# Fitting a helical minibinder to the UPF0235 protein EDC27_0643

A binder at this site faced a problem of mixed chemistry. The surface of EDC27_0643, a UPF0235 protein from Syntrophobacteraceae, set hydrocarbon side chains beside charged groups and exposed backbone. Covering the greasy parts meant taking water away from polar neighbours that would then need other partners.

Target sequence: MIRHKRDGMELGPKDSSSFLRSHPEGVTVTVRVQPNARRTELAGVQQGALKIKVCAPPLEGAANRECVRFLADLAGTSKSRVRVLQGNKSRNKVILIRGTTAERLMAVFQTLGFGEGRHSPTSNGS

Starting minibinder, 89 residues: MEKVYKEIRKISKKKLRKIVKGKSQILRILASLVSFALRMLDMSPKERKKARKEFRKFLRKNFKLSKKKVRKAMKIAKKIRKKLEKALQ

Predicted starting complex, target first:
């Protein structure tokens, strides 16, 4: 196992740890879902939740299914290992992903480019 | 590590364009390959053998890849793992 004490998390440390929590079966992800997007993608962090745009209408189950599919892809596992624990009818959800960890998910986010430009270009010194 | 992730993304996307079409599909497979490579870092040789079997099956089912394309994707995942191992050294 090669999880070291190095800085393995590049997404703003306080933001990244606030939406991921260890679970006996894996990790839970606190998400805020934005339906009706042109494509499903990570869209940053808002109020301690991982914001996900989903390419699905805000209809019963459609956004949940797309969110589950998307997270399963990120974890490299089947959709059967991803389940909505809370918020089935809410944009704010808690989702369990079995068989992975917060550290692994963060590395995936970074490889996809999530967090590039998270340092605001509106900083005064620009 | 940010530089390493950017390099992995650039090189892997180029190779993935030879396997699937469309930016969305490329990013989906890339994410899965990185996730798999990271899991492999934490596995024993026995666990890795089992994990490779399961991941090949996952790639075929989830992304509808032919055996030849699965073999190419697995080579990409191996390269990703080796880059991560070197960077975490």

The binder laid its second helix across the site, with its first and third helices touching the flanks. No affinity was measured here: every structure and every binding outcome was a prediction. Each mutant was built on, and compared with, the current lead.

## Arg9→Leu

Changing binder Arg9 to leucine was predicted to diminish binding greatly. From the first helix, the arginine had rested against target Thr111, Leu112 and Gly113 and formed a salt bridge with Glu116. Leucine lacks both its reach and its charge, but the mutant could not be placed reliably on the target, so which loss mattered remained unclear.

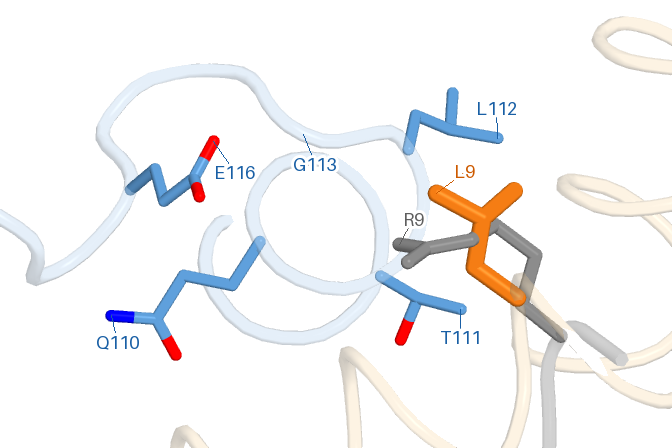
Arg9→Leu near target Gln110, Thr111, Leu112, Gly113 and Glu116, with the old side chain gray, the new one orange and target residues blue. The close-ups each come from a single predicted structure, whose polar contacts are dashed; the description keeps to bonds found in a majority of the models.

## Leu41→Phe

The Leu41→Phe mutant was predicted to bind far more weakly. Neither side chain at this second-helix position kept a consistent hold on the target. Elsewhere, binder Arg9 gained a hydrogen bond to the backbone of target Gln110, while binder Arg39 came near the like charge of target Arg81. That repulsion may have contributed, but the contacts offered no clear explanation.

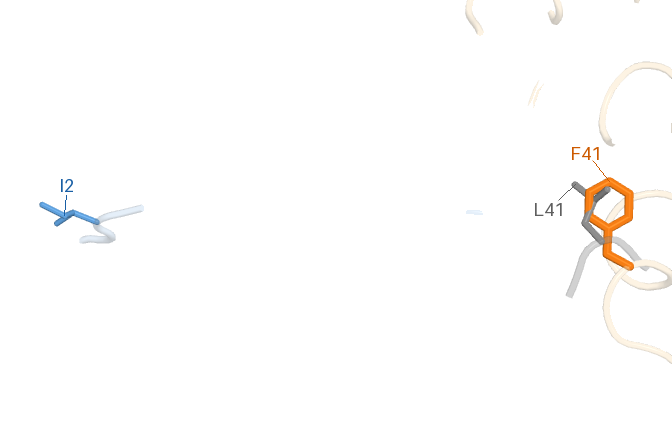
Leu41→Phe, shown with target Ile2.

## Arg28→Lys

Lysine in place of Arg28, in the binder's second helix, was predicted to be very harmful. It kept the salt bridge to target Asp73 and even escaped arginine's closeness to target Arg69. However, the binder settled differently, Lys6 left target Glu116, and Ser35 lost its hydrogen bond to the target's Ala75 backbone. Charge alone seemed insufficient; the broad, flat guanidinium group may have helped seat the helix.

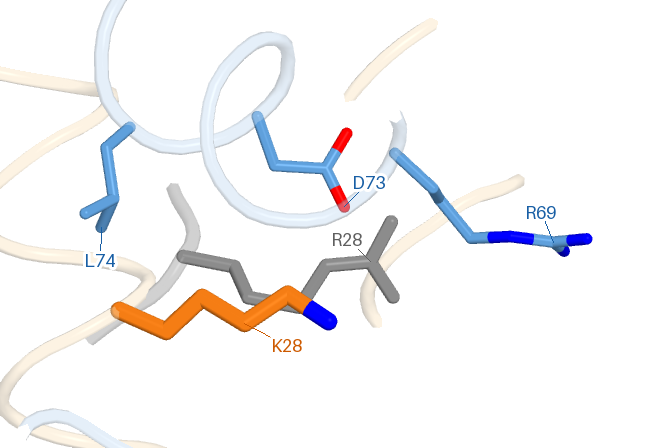
Arg28→Lys with target Arg69, Asp73 and Leu74.

## Ala31→Gly

Ala31→Gly was predicted to boost binding, and it became the current lead. The alanine, midway along the second helix, had pressed against target Leu74 and Leu112, whereas glycine only grazed those residues, Asp73 and Val108.

Although binder Lys6 lost target Glu116, Tyr5 reached target Thr111, and Arg9 and Ser35 gained hydrogen bonds to the backbones of target Gln110 and Leu74, respectively. Glycine usually costs a helix some stability, but removing the methyl group probably let the two surfaces sit closer.

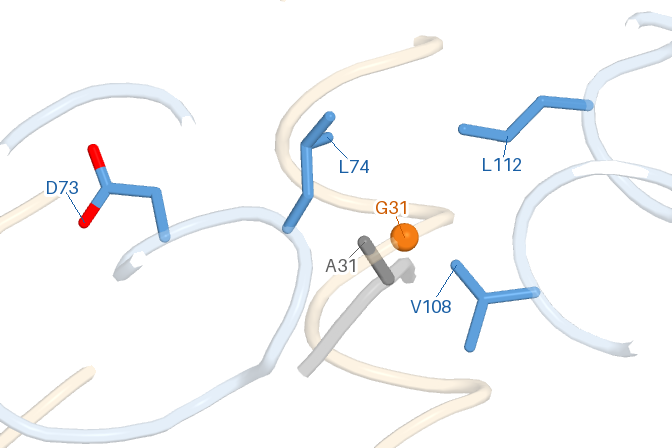
Ala31→Gly facing target Asp73, Leu74, Val108 and Leu112.

## Phe58→Tyr

Predicted binding fell sharply with Phe58→Tyr in the binder's third helix. Phenylalanine had lain against the target loop at Gly76 and Thr77. Tyrosine gave that up for a hydrogen bond to target Asp73, and binder Asn62 lost its own bond to that residue. The hydroxyl apparently drew the ring out of a useful nonpolar contact.

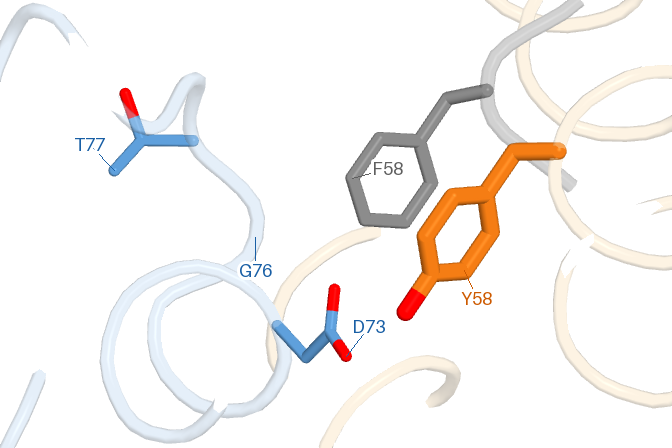
Phe58→Tyr with target Asp73, Gly76 and Thr77.

## Ser24→Ala

The Ser24→Ala mutant was predicted to bind more tightly and was carried forward, with Gly31, as the current lead. Both serine and alanine touched target Arg39 from the early part of the second helix, so the contacts did not account for the gain. Alanine favors helices more than serine does and has no hydroxyl to strip of water; either property could have helped.

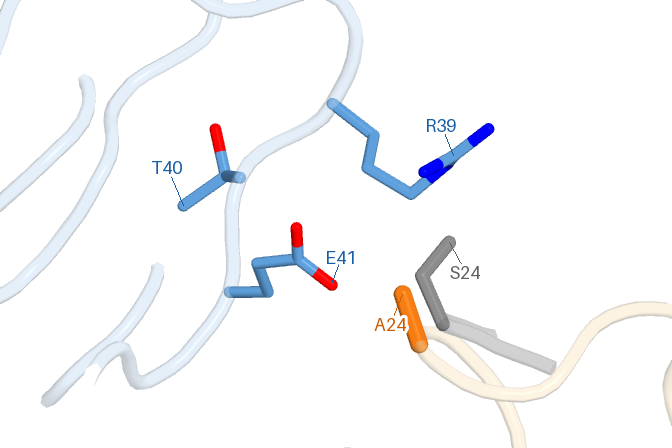
Ser24→Ala beside target Arg39, Thr40 and Glu41.

## Leu30→Thr

Replacing Leu30 in the second helix with threonine was predicted to weaken binding severely. Threonine still met target Leu112, as leucine had, but binder Arg9 came away from target Thr111 and Gly113. Short, polar and branched next to the backbone, threonine was probably a poor cover for the target leucine and a poor fit for a helix.

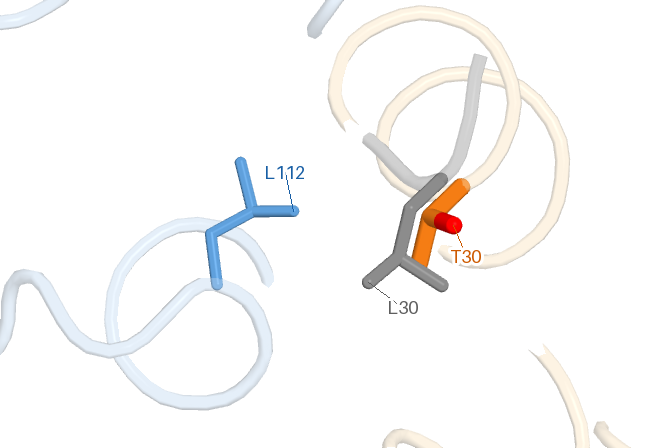
Leu30→Thr against target Leu112.

## Leu30→Arg

Arginine at binder position 30 was also predicted to be very harmful. It preserved leucine's contact with target Leu112, but binder Arg9 lost its own. Length was evidently not enough. A positive charge beside that hydrophobic residue, and near another arginine, was plausibly costly.

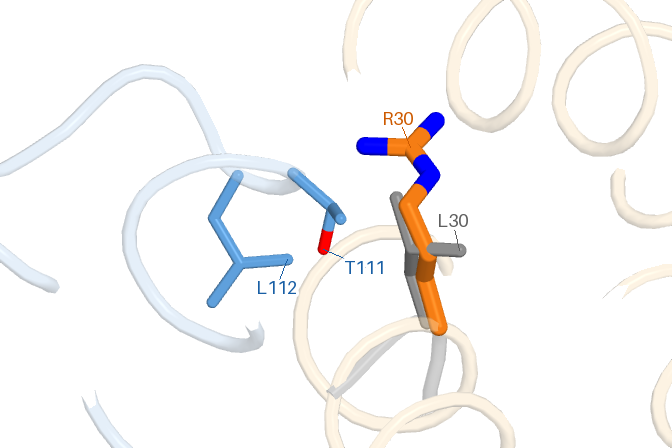
Leu30→Arg with target Thr111 and Leu112.

## Leu38→Val

With Leu38→Val, farther along the second helix, the binder was predicted to bind more weakly. Leucine had touched both target Arg104 and Ala107, while valine reached only Arg104. Binder Ser35 also switched its backbone partner from target Leu74 to Ala75, and Phe58 lost target Thr77. The shorter side chain seemed to leave this end of the interface underfilled.

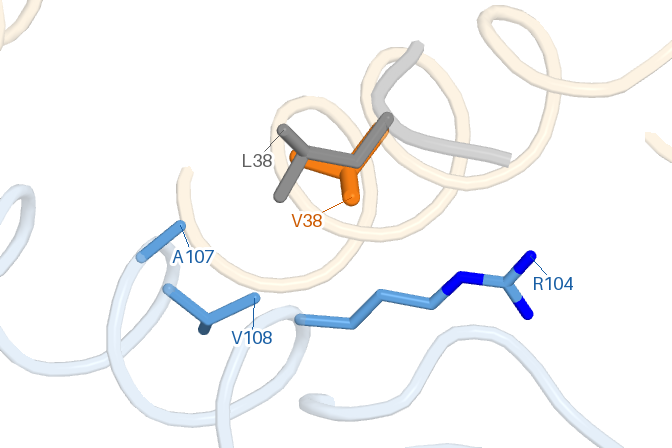
Leu38→Val near target Arg104, Ala107 and Val108.

## Asn62→Glu

Asn62→Glu was predicted to diminish binding substantially. From the binder's third helix, the neutral amide had hydrogen-bonded to target Asp73. Glutamate put a negative charge beside that carboxylate instead, making repulsion the likely cause.

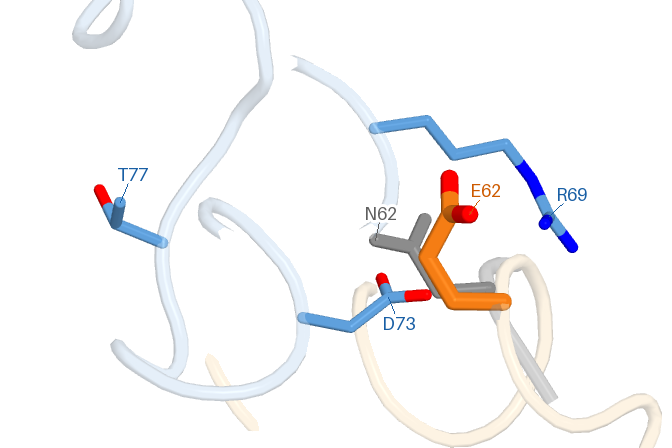
Asn62→Glu with target Arg69, Asp73 and Thr77.

## Gly31→His

The Gly31→His mutant was predicted to bind much more weakly. Where glycine had only brushed the surface, histidine leaned on target Phe70 and Leu74 and hydrogen-bonded to Asp73. But the binder moved: Ser35 and Leu38 found new contacts, while Tyr5 left target Thr111 and Arg28 lost its salt bridge to Asp73. Together with the alanine result, this suggested that any side chain here obstructed a close approach, whatever contacts it made itself.

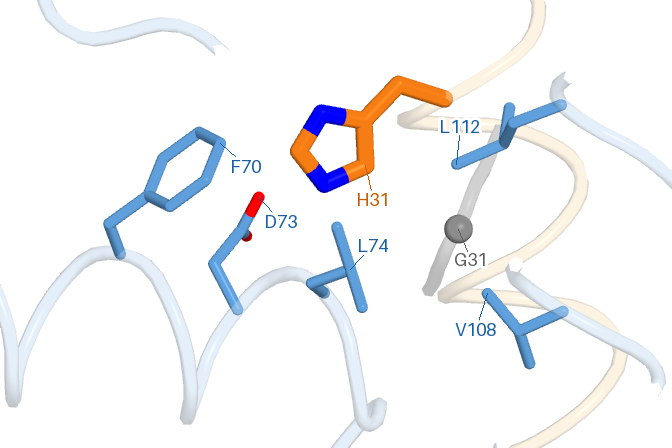
Gly31→His among target Phe70, Asp73, Leu74, Val108 and Leu112.

## Phe58→His

Histidine in place of binder Phe58 was predicted to be harmful, though less so than tyrosine had been. The smaller, more polar ring stayed against target Gly76 but no longer reached Thr77. Both substitutions fitted the idea that this loop was best covered by a wholly nonpolar ring.

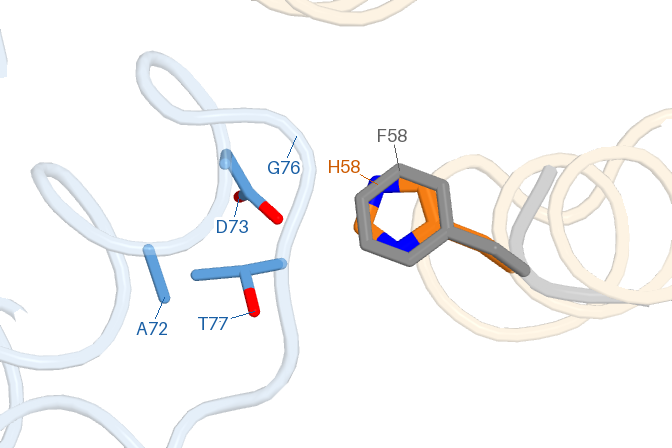
Phe58→His with target Ala72, Asp73, Gly76 and Thr77.

## Ser35→Ala

Ser35→Ala was predicted to be harmless, but offered no gain, so serine stayed. Alanine kept the second helix in contact with target Ala75 while giving up the hydrogen bond to the Leu74 backbone, and binder Arg9 lost target Gly113. Small size may have mattered more than the hydroxyl, or alanine's preference for helices may have offset the missing bond.

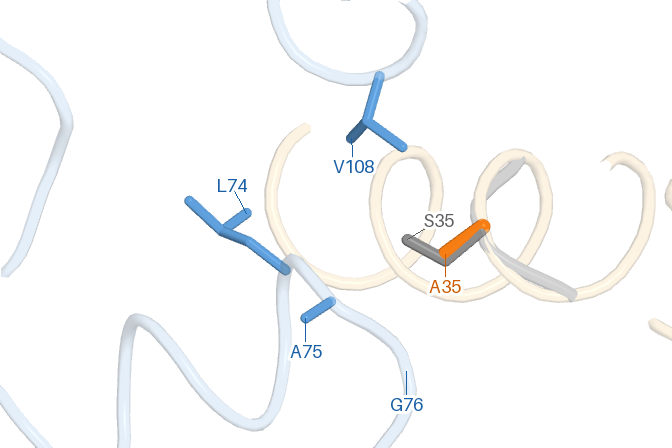
Ser35→Ala beside target Leu74, Ala75, Gly76 and Val108.

## Leu30→Met

Methionine at binder position 30 left predicted binding about the same and was not adopted. It took over leucine's contact with target Leu112, although binder Arg9 again slipped off target Gly113. Threonine and arginine had touched Leu112 too, so what seemed to count was touching it with a sizeable, uncharged, hydrophobic group.

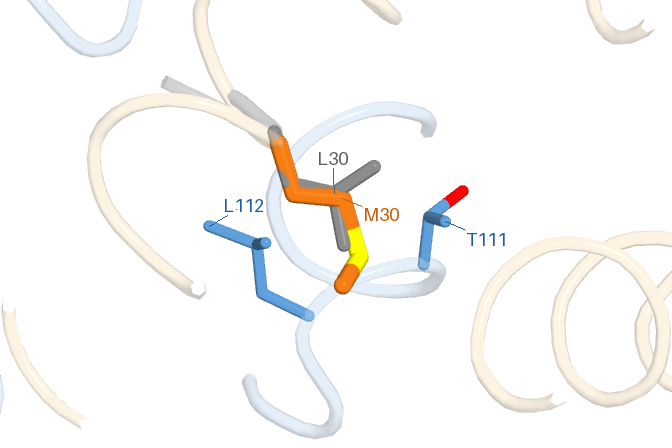
Leu30→Met with target Thr111 and Leu112.

## Ser32→Lys

A large drop in binding was predicted for Ser32→Lys. The second-helix serine had hydrogen-bonded to the backbone of target Asp73, and lysine formed a salt bridge with that residue's side chain instead. The binder was displaced, loosening its Tyr5 from target Thr111, Arg28 from Asp73 and Ser35 from Ala75. The new ion pair apparently could not pay for fitting a long side chain into so close an interface.

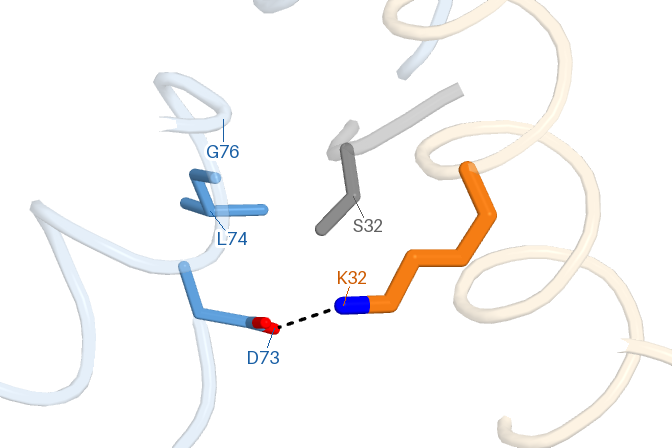
Ser32→Lys with target Asp73, Leu74 and Gly76.

## Phe63→Leu

Phe63→Leu, in the third helix, was predicted to be helpful, and it joined Gly31 and Ala24 in the current lead. Phenylalanine had scarcely reached target Asp73, whereas leucine sat against it, and binder Phe58 now did so as well. The smaller, more flexible side chain may have let this helix settle better. Binder Asn62 lost its hydrogen bond to Asp73, suggesting that the bond was dispensable and that glutamate's penalty there had come mostly from its charge.

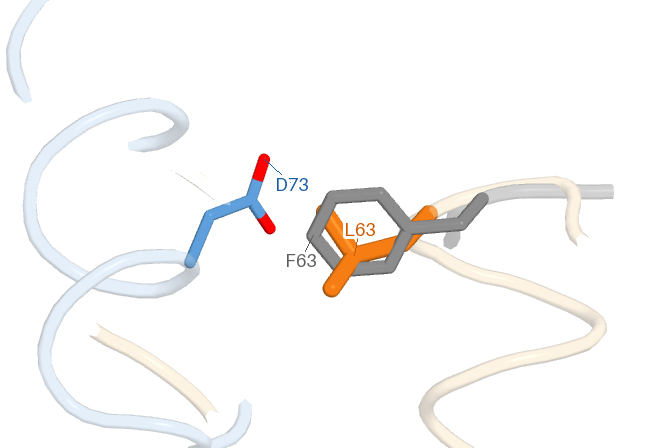
Phe63→Leu next to target Asp73.

## Phe58→Tyr with Leu63 in place

On this lead, Phe58→Tyr was again predicted to diminish binding greatly. The binder's ring traded its contacts with target Asp73, Gly76 and Thr77 for a hydrogen bond to Asp73. Binder Arg28 lost target Phe70, and Ser35 moved its hydrogen bond from target Leu74 to Ala75. Because Asn62 had no bond left to lose, the repeat pointed toward the lost ring packing as the problem.

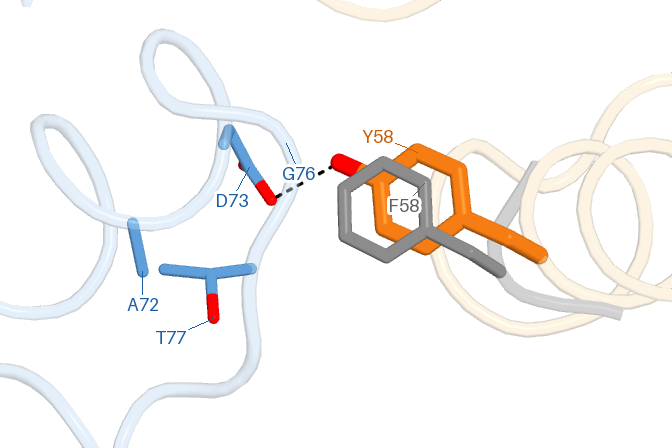
Phe58→Tyr with target Ala72, Asp73, Gly76 and Thr77.

## Leu27→Ile

The Leu27→Ile mutant was predicted to bind about as tightly as the current lead, which kept its leucine. Both side chains reached from the second helix to target Leu112. This position seemed to tolerate different branching as long as size and hydrophobicity were preserved.

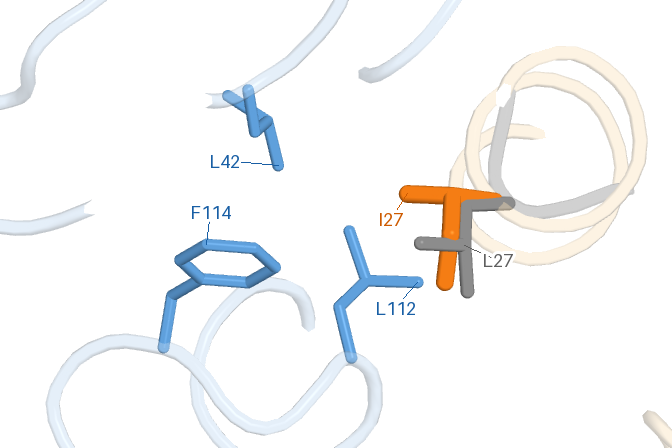
Leu27→Ile near target Leu42, Leu112 and Phe114.

## What this target wants from a binder

The best design combined Ser24→Ala, Ala31→Gly and Phe63→Leu. It was predicted to bind far more tightly than the starting binder, with a confidently modelled interface.

Final sequence: MEKVYKEIRKISKKKLRKIVKGKAQILRILGSLVSFALRMLDMSPKERKKARKEFRKFLRKNLKLSKKKVRKAMKIAKKIRKKLEKALQ

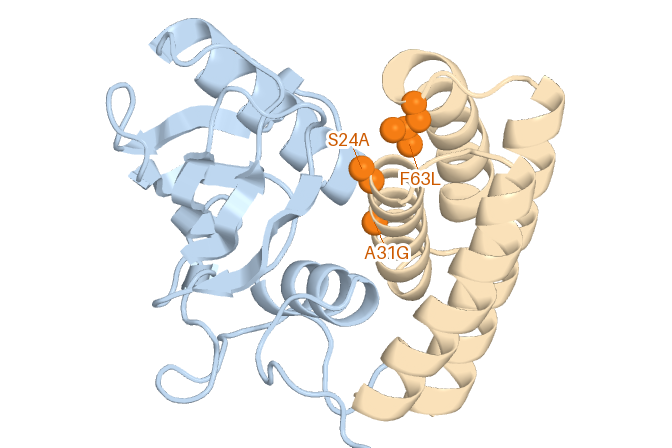
The whole final complex, with the target pale blue, the binder pale orange and the side chains that differ from the start as orange spheres.

The predictions favored a second helix lying close to the target, with glycine at binder position 31, alanine at 24 and small residues at 32 and 35. Around them, they favored substantial hydrophobic side chains: leucine or isoleucine at 27 and leucine or methionine at 30, all facing target Leu112, and leucine at 38 by target Arg104. On the third helix, the preferred pair was Phe58 over the target's Gly76–Thr77 loop and Leu63 beside Asp73.

Arginine was favored at binder position 9, along target Gln110 to Gly113, and at 28, paired with target Asp73. Other contacts persisted but were never tested by substitution: binder Tyr5, Ile8 and Val34 against target Thr111, binder Arg39 with the backbone of target Ala75 and Gly76, and binder Asp42 with target Arg104.

The predictions argued against bulk at binder positions 31, 32 and 41, polar or charged residues at 30, a shorter side chain at 38, polar rings at 58 and a negative charge at 62. Above all, new hydrogen bonds or salt bridges to target Asp73 did not improve predicted binding when they came at the expense of a close fit.